Designing an antibody Fv against ThiS

The target is the sulfur carrier protein ThiS from Buchnera aphidicola. The site takes in a short helix, the loops on either side of it, and a longer loop later in the chain.

Target sequence: MIKIWVNDSQIKLNIPYSISNLIDTLKLDINGIAFAVNSTVISDSNWINNFLKDGDKIVVFHAINGG

Starting Fv: VH: QVQLQQWGAGLLKPSETLSLTCAVYGGSVSSGYLSWIRQPPGKGLEWIGEIYRSSITNYNPSLKSRVTISVDTSKNQFSLKLSSVTAADTAVYYCARRTYGLGGYDFDNWGQGTLVTVSS VL: DVVMTQSPLSLPVTPGEPASISCRSSQSLVNDVDVSFLDWYLQKPGQSPQLLIYLASYRASGVPDRFSGSGSGTDFTLKISRVEAEDVGVYYCMQTLHLPYTFGQGTKVEIK

Binder residues and mutations carry HC (heavy chain) or LC (light chain), and all other residues belong to the target. Numbering is sequential along each chain. All structures and binding outcomes here come from computation, and none has been measured. Each design is compared with the baseline, the best design so far. The first baseline is the starting Fv, which the model cannot place on ThiS with confidence.

1. Q: Is predicted binding lower or higher after LC L55W, in CDR-L2? A: Higher, and this becomes the baseline. The leucine version has no reliable placement to compare, but the tryptophan lies against P16 and F51. Its broad ring probably suits the nonpolar faces of these loop residues.

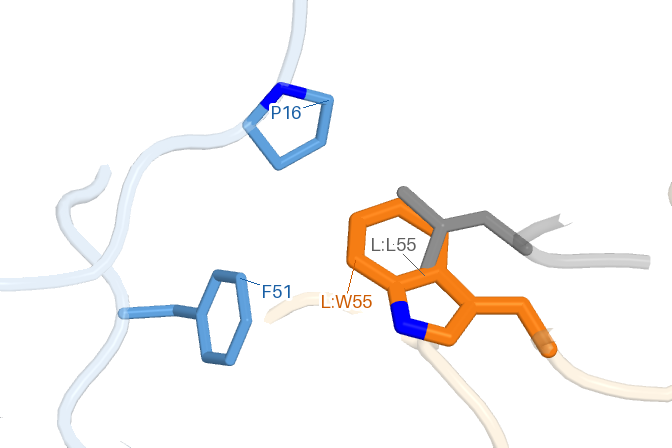
LC L55W beside P16 and F51, with the old side chain in gray, the new one in orange and target residues in blue. Dashes in these pictures mark polar contacts in a single prediction; the text counts only contacts that most of the models share.

2. Q: Is ThiS expected to be bound less tightly after HC Y100N, LC D32R and LC L99F? A: No, more tightly, and all three carry forward. In CDR-H3, HC N100 keeps the tyrosine's contact with N21 and adds hydrogen bonds to S18 and N21. In CDR-L1, LC R32 trades the aspartate's salt bridge with K53 for one with D56, and hydrogen-bonds to the F51 backbone. LC F99, in CDR-L3, only grazes S45, N46 and N49. The new polar pairings may explain the gain, but no mutation is isolated.

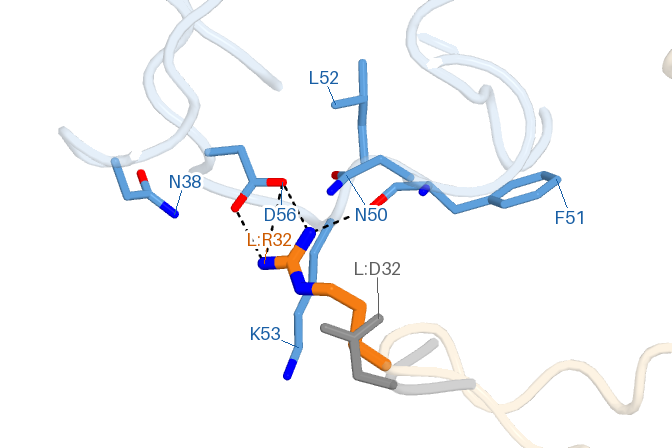
LC D32R with F51, K53, D56 and their neighbours.

3. Q: Do HC Y33F, HC R53K and LC R32L cost any predicted binding? A: Yes, a great deal, so the baseline stays. In the baseline, HC Y33 (CDR-H1) rests against S20 and I48, HC R53 (CDR-H2) pairs with D24, and LC R32 pairs with D56. The mutations remove a hydroxyl, shorten one positive side chain and eliminate another. The model can no longer place the Fv reliably, so the cause stays open.

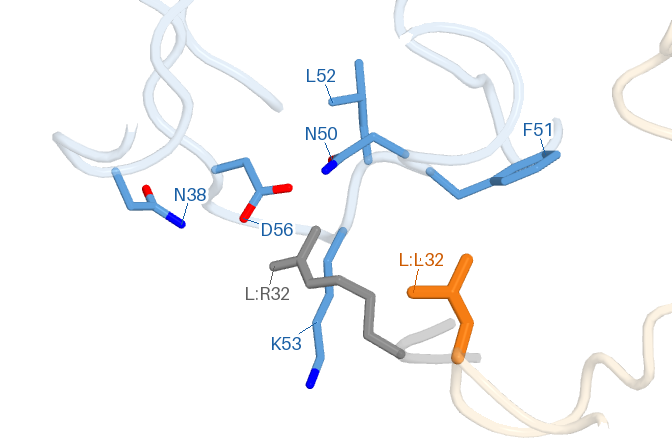
LC R32L laid onto the baseline pose, near F51, K53 and D56.

4. Q: Which way does predicted binding move with LC V35L? A: It stays about flat, and valine remains. Neither side chain makes a lasting target contact from this CDR-L1 position here, so the extra carbon appears to have nothing to do.

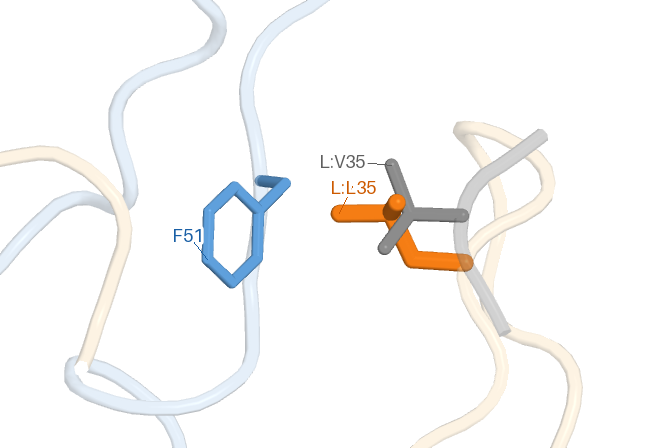
LC V35L near F51.

5. Q: Would LC F99L be worth keeping? A: Not especially; predicted binding barely changes, and phenylalanine stays. The ring skims S45, N46 and N49, while leucine skims only S45. Nearby, HC N100 gains contacts with I48 and F51, and HC N58 loses S45. This reversal suggests that the other mutations account for the gain in design 2.

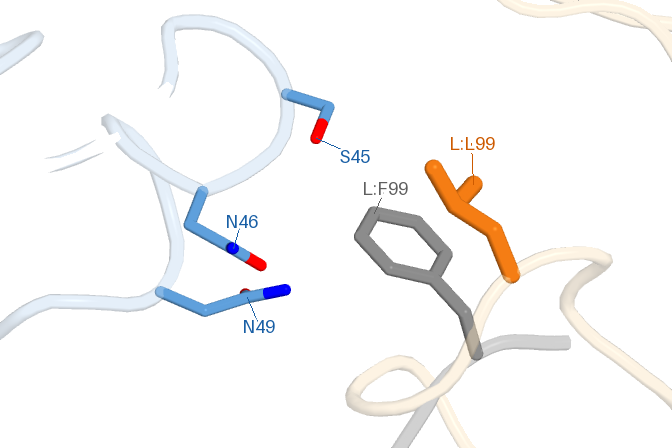
LC F99L beside S45, N46 and N49.

6. Q: Should I worry about LC F37L, in CDR-L1? A: No, it is predicted to leave binding about where it is, and the baseline is unchanged. Both side chains sit against F51, so this contact apparently does not require an aromatic ring.

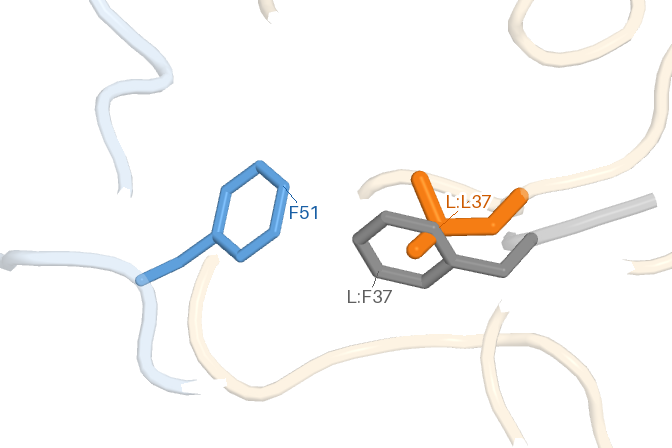
LC F37L beside F51.

7. Q: Is predicted binding lower or higher after LC V33A with LC F37L? A: Higher, and the pair joins the baseline. LC V33 touches F51 and K53, whereas the alanine touches P16. LC L37 keeps the F51 contact, and HC N100 loses a backbone hydrogen bond to N21. Since LC F37L alone is neutral, the gain points to the alanine or to the combination. A smaller side chain may let CDR-L1 settle more comfortably.

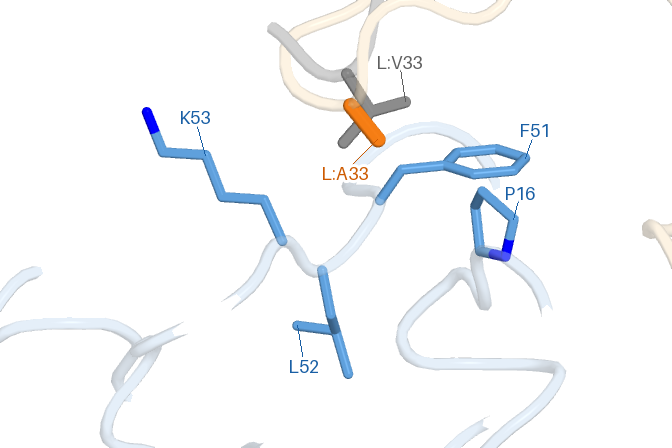
LC V33A with P16, F51, L52 and K53.

8. Q: Is ThiS expected to be bound less tightly after HC Y52F and LC L37M? A: No, about equally tightly, and neither is kept. In CDR-H2, HC F52 gives up the tyrosine's hydrogen bond to D24 but still touches S20 and D24, and also meets I23 and W47. LC M37 contacts F51 as leucine does, and HC N100 gains a hydrogen bond to T25. These additions may offset the missing hydroxyl.

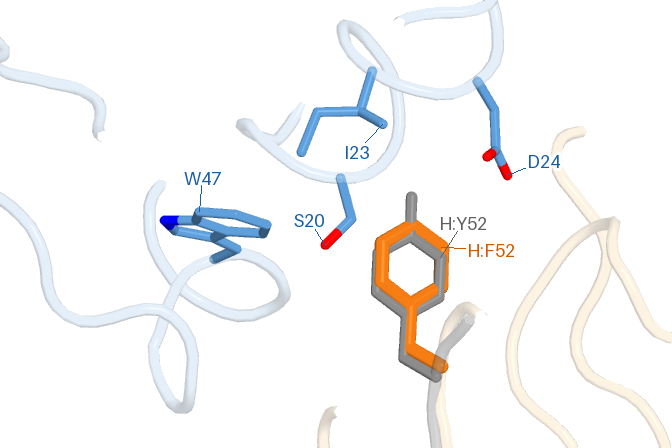
HC Y52F with S20, I23, D24 and W47.

9. Q: Do HC N100E and LC R32H cost any predicted binding? A: Yes, the loss is large, and both are dropped. No dependable pose emerges. In the baseline, HC N100 hydrogen-bonds to N21 and touches D24, so a glutamate could meet a like charge. Histidine is shorter than LC R32 and mostly uncharged, making it a poor substitute in the D56 salt bridge. Either could be responsible.

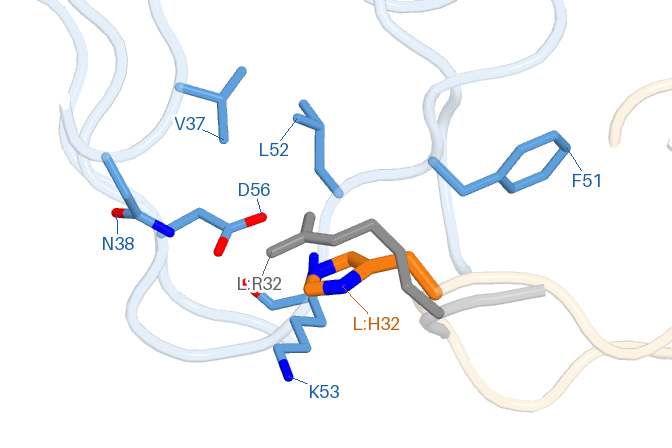
LC R32H laid onto the baseline pose, near F51, K53 and D56.

10. Q: Which way does predicted binding move with HC Y33W, HC Y105D and LC Y101H? A: Upward, giving a new baseline. HC W33 keeps the tyrosine's hydrogen bond to S20 and its contacts with S20 and I48, and adds W47. In CDR-H3, HC D105 gives up the tyrosine's contacts with S20, N21 and D24. LC H101, in CDR-L3, only brushes I48. Meanwhile HC G32 and HC T99 gain backbone hydrogen bonds to D24 and N21 respectively, and LC F99 meets I48. The larger ring and a better seating against the helix are plausible causes, though the mutations are not separated.

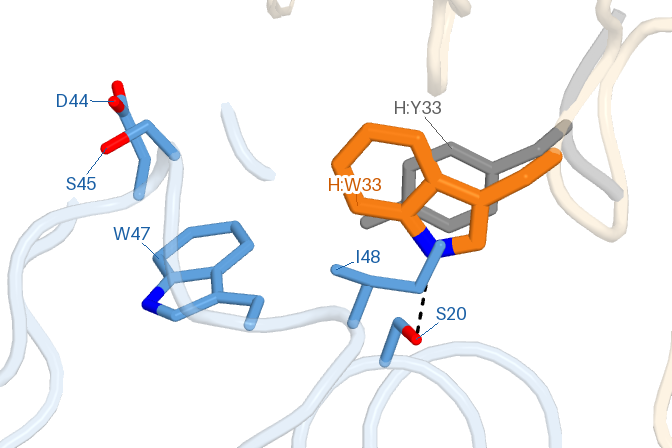
HC Y33W with S20, W47, I48 and their neighbours.

11. Q: Would HC W33L be worth keeping? A: No, predicted binding declines sharply. Leucine retains I48 but loses S20 and W47, and it has no donor for the S20 hydrogen bond. Despite some new contacts nearby, HC G32 also loses D24, HC Y52 loses W47 and HC I56 loses I30. This single mutation suggests that the large ring both fills the space and steadies its neighbours.

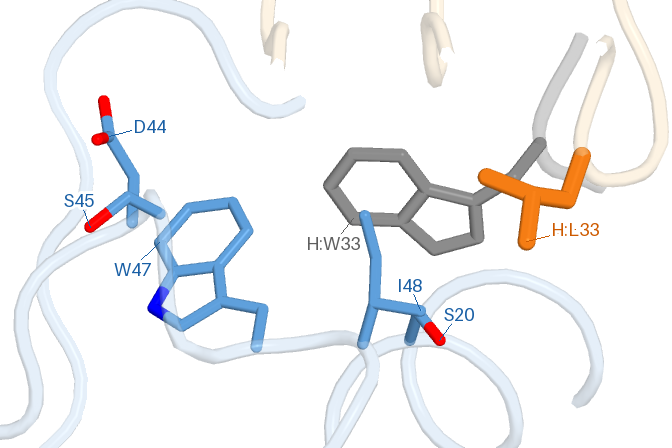
HC W33L with S20, W47, I48 and their neighbours.

12. Q: Should I worry about HC I56L with HC N100I? A: Yes, binding is predicted to worsen greatly, so the baseline holds. HC L56, in CDR-H2, touches I30, D44 and W47 just as isoleucine does. HC I100 reaches N21 only through a backbone hydrogen bond, while HC T99 loses its own bond to N21 and HC L102 loses Y17. The contacts point toward the missing amide, but a poorer leucine fit cannot be excluded.

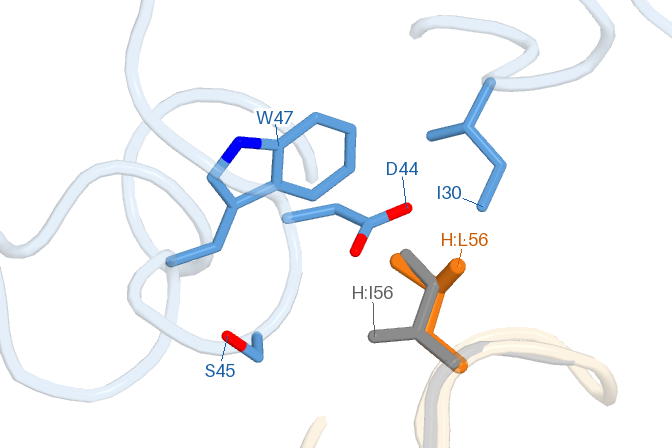
HC I56L with I30, D44, S45 and W47.

13. Q: Is predicted binding lower or higher after LC V35A, LC L97V and LC F99N? A: Lower, and none is adopted. In this baseline LC V35 reaches P16 and F51, and LC F99 lies against I48. Alanine and asparagine lose those contacts. LC V97, in CDR-L3, preserves the leucine's backbone hydrogen bond to N49. Reduced nonpolar contact is the likely cost.

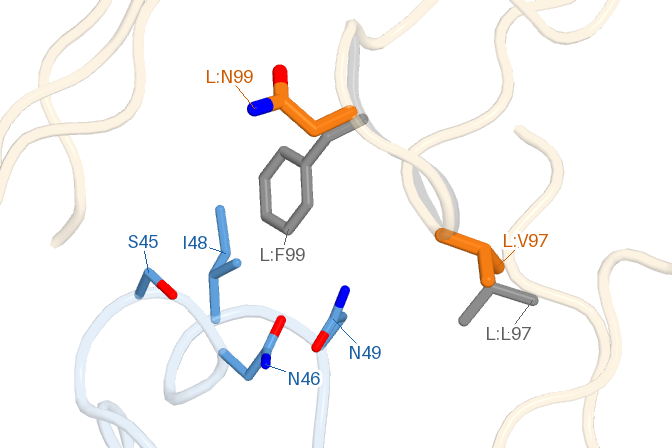
LC F99N and LC L97V with S45, N46, I48 and N49.

14. Q: Is ThiS expected to be bound less tightly after HC R53L? A: Yes, much less tightly, so arginine stays. Leucine still touches I30, but it can form neither the salt bridge with D24 nor the hydrogen bond to the L28 backbone. HC I56 also loses I30. With only one mutation, this is good evidence that the arginine's charged tip matters.

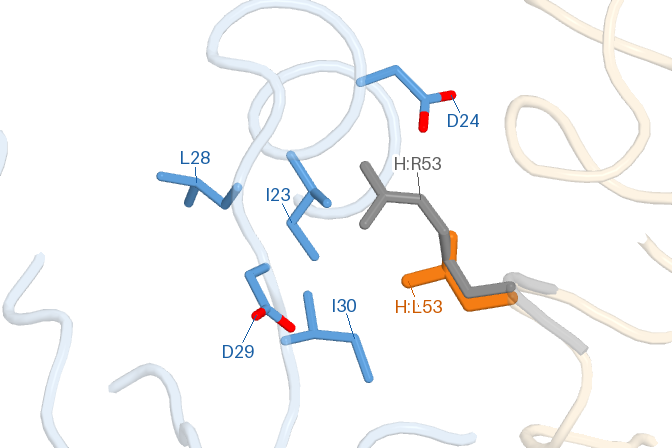
HC R53L with D24, L28, I30 and their neighbours.

15. Q: Do HC Y52L, LC N31G and LC L37I cost any predicted binding? A: Yes, heavily, and the baseline stands. There, HC Y52 hydrogen-bonds to D24 and the S20 backbone and rests against W47. LC N31, in CDR-L1, touches F51, and LC L37 touches N49 and F51. The variant has no trustworthy placement. Losing the ring may matter, since phenylalanine is tolerated in design 8, but the light-chain changes could also be at fault.

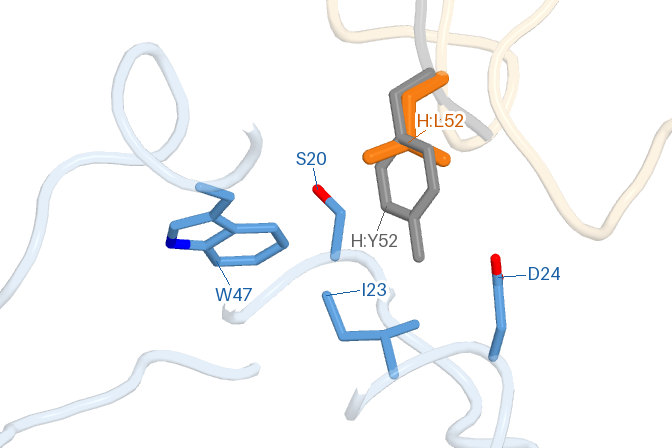
HC Y52L with S20, I23, D24 and W47.

16. Q: Which way does predicted binding move with HC W33Y, HC N100Y and LC F99L? A: Steeply downward, and these returns to starting residues are discarded. HC Y33 still touches S20 and I48 and bonds to the I48 backbone, but it lacks the W47 contact and the S20 hydrogen bond. HC Y100 loses N21, and LC L99 loses I48. HC N58 and HC T99 also let go of S45 and N21 respectively. The damage may be shared among the mutations.

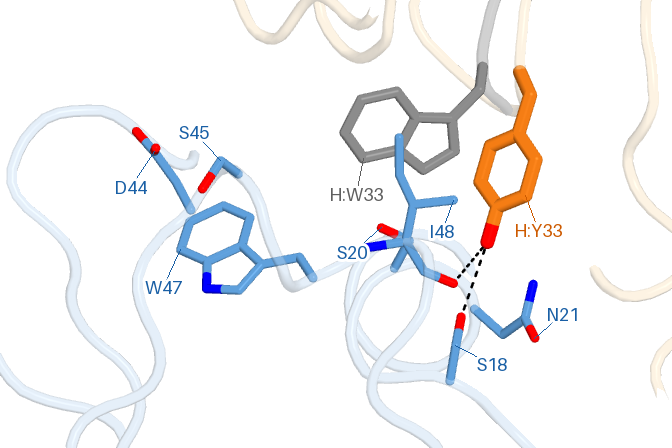
HC W33Y with S20, W47, I48 and their neighbours.

17. Q: Would HC N58D with HC T99D be worth keeping? A: No, predicted binding falls a long way. HC N58, in CDR-H2, hydrogen-bonds to the S45 backbone, whereas aspartate barely reaches S45. HC D99 loses the threonine's backbone bond to N21. HC N100 picks up S20, but HC W33 loses W47 and LC F99 loses I48. Added negative charge may sit badly on a site that includes D24 and D44, though neither mutation is tested alone.

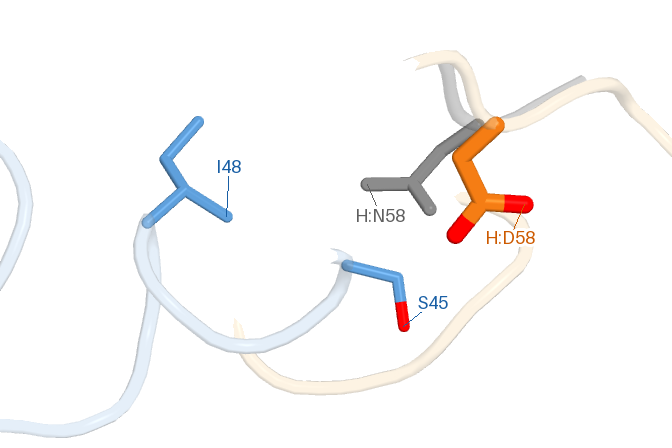
HC N58D with S45 and I48.

The best overall is design 10, which is confidently placed and predicted to bind far better than the start. It carries HC Y33W, Y100N and Y105D, together with LC D32R, V33A, F37L, L55W, L99F and Y101H.

Final Fv: VH: QVQLQQWGAGLLKPSETLSLTCAVYGGSVSSGWLSWIRQPPGKGLEWIGEIYRSSITNYNPSLKSRVTISVDTSKNQFSLKLSSVTAADTAVYYCARRTNGLGGDDFDNWGQGTLVTVSS VL: DVVMTQSPLSLPVTPGEPASISCRSSQSLVNRADVSLLDWYLQKPGQSPQLLIYWASYRASGVPDRFSGSGSGTDFTLKISRVEAEDVGVYYCMQTLHFPHTFGQGTKVEIK

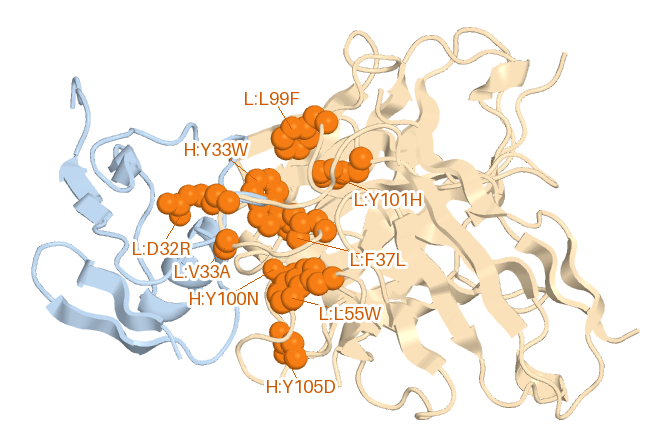
The whole final complex, with ThiS in pale blue, the Fv in pale orange and side chains that differ from the start as orange spheres.

What does ThiS want from a binder? On the heavy chain, the predictions most clearly favor tryptophan at HC 33, spanning S20, W47 and I48, and arginine at HC 53, pairing with D24. Leucine at either position is predicted to be very costly. Combined mutations also suggest keeping an aromatic ring at HC 52, and asparagine at HC 58 and HC 100 for hydrogen bonds to S45 and N21.

On the light chain, the predictions favor nonpolar cover for P16 and F51, with tryptophan at LC 55, a small residue at LC 33 and valine at LC 35. LC 37 tolerates phenylalanine, leucine or methionine. With less direct evidence, they favor arginine at LC 32 for D56 and a nonpolar side chain at LC 99 beside I48.

The predictions argue against stripping either arginine of its charge or trimming the contacts with F51 and I48. They also counsel caution with acids at HC 58, HC 99 and HC 100, which appear only in designs with much weaker predicted binding.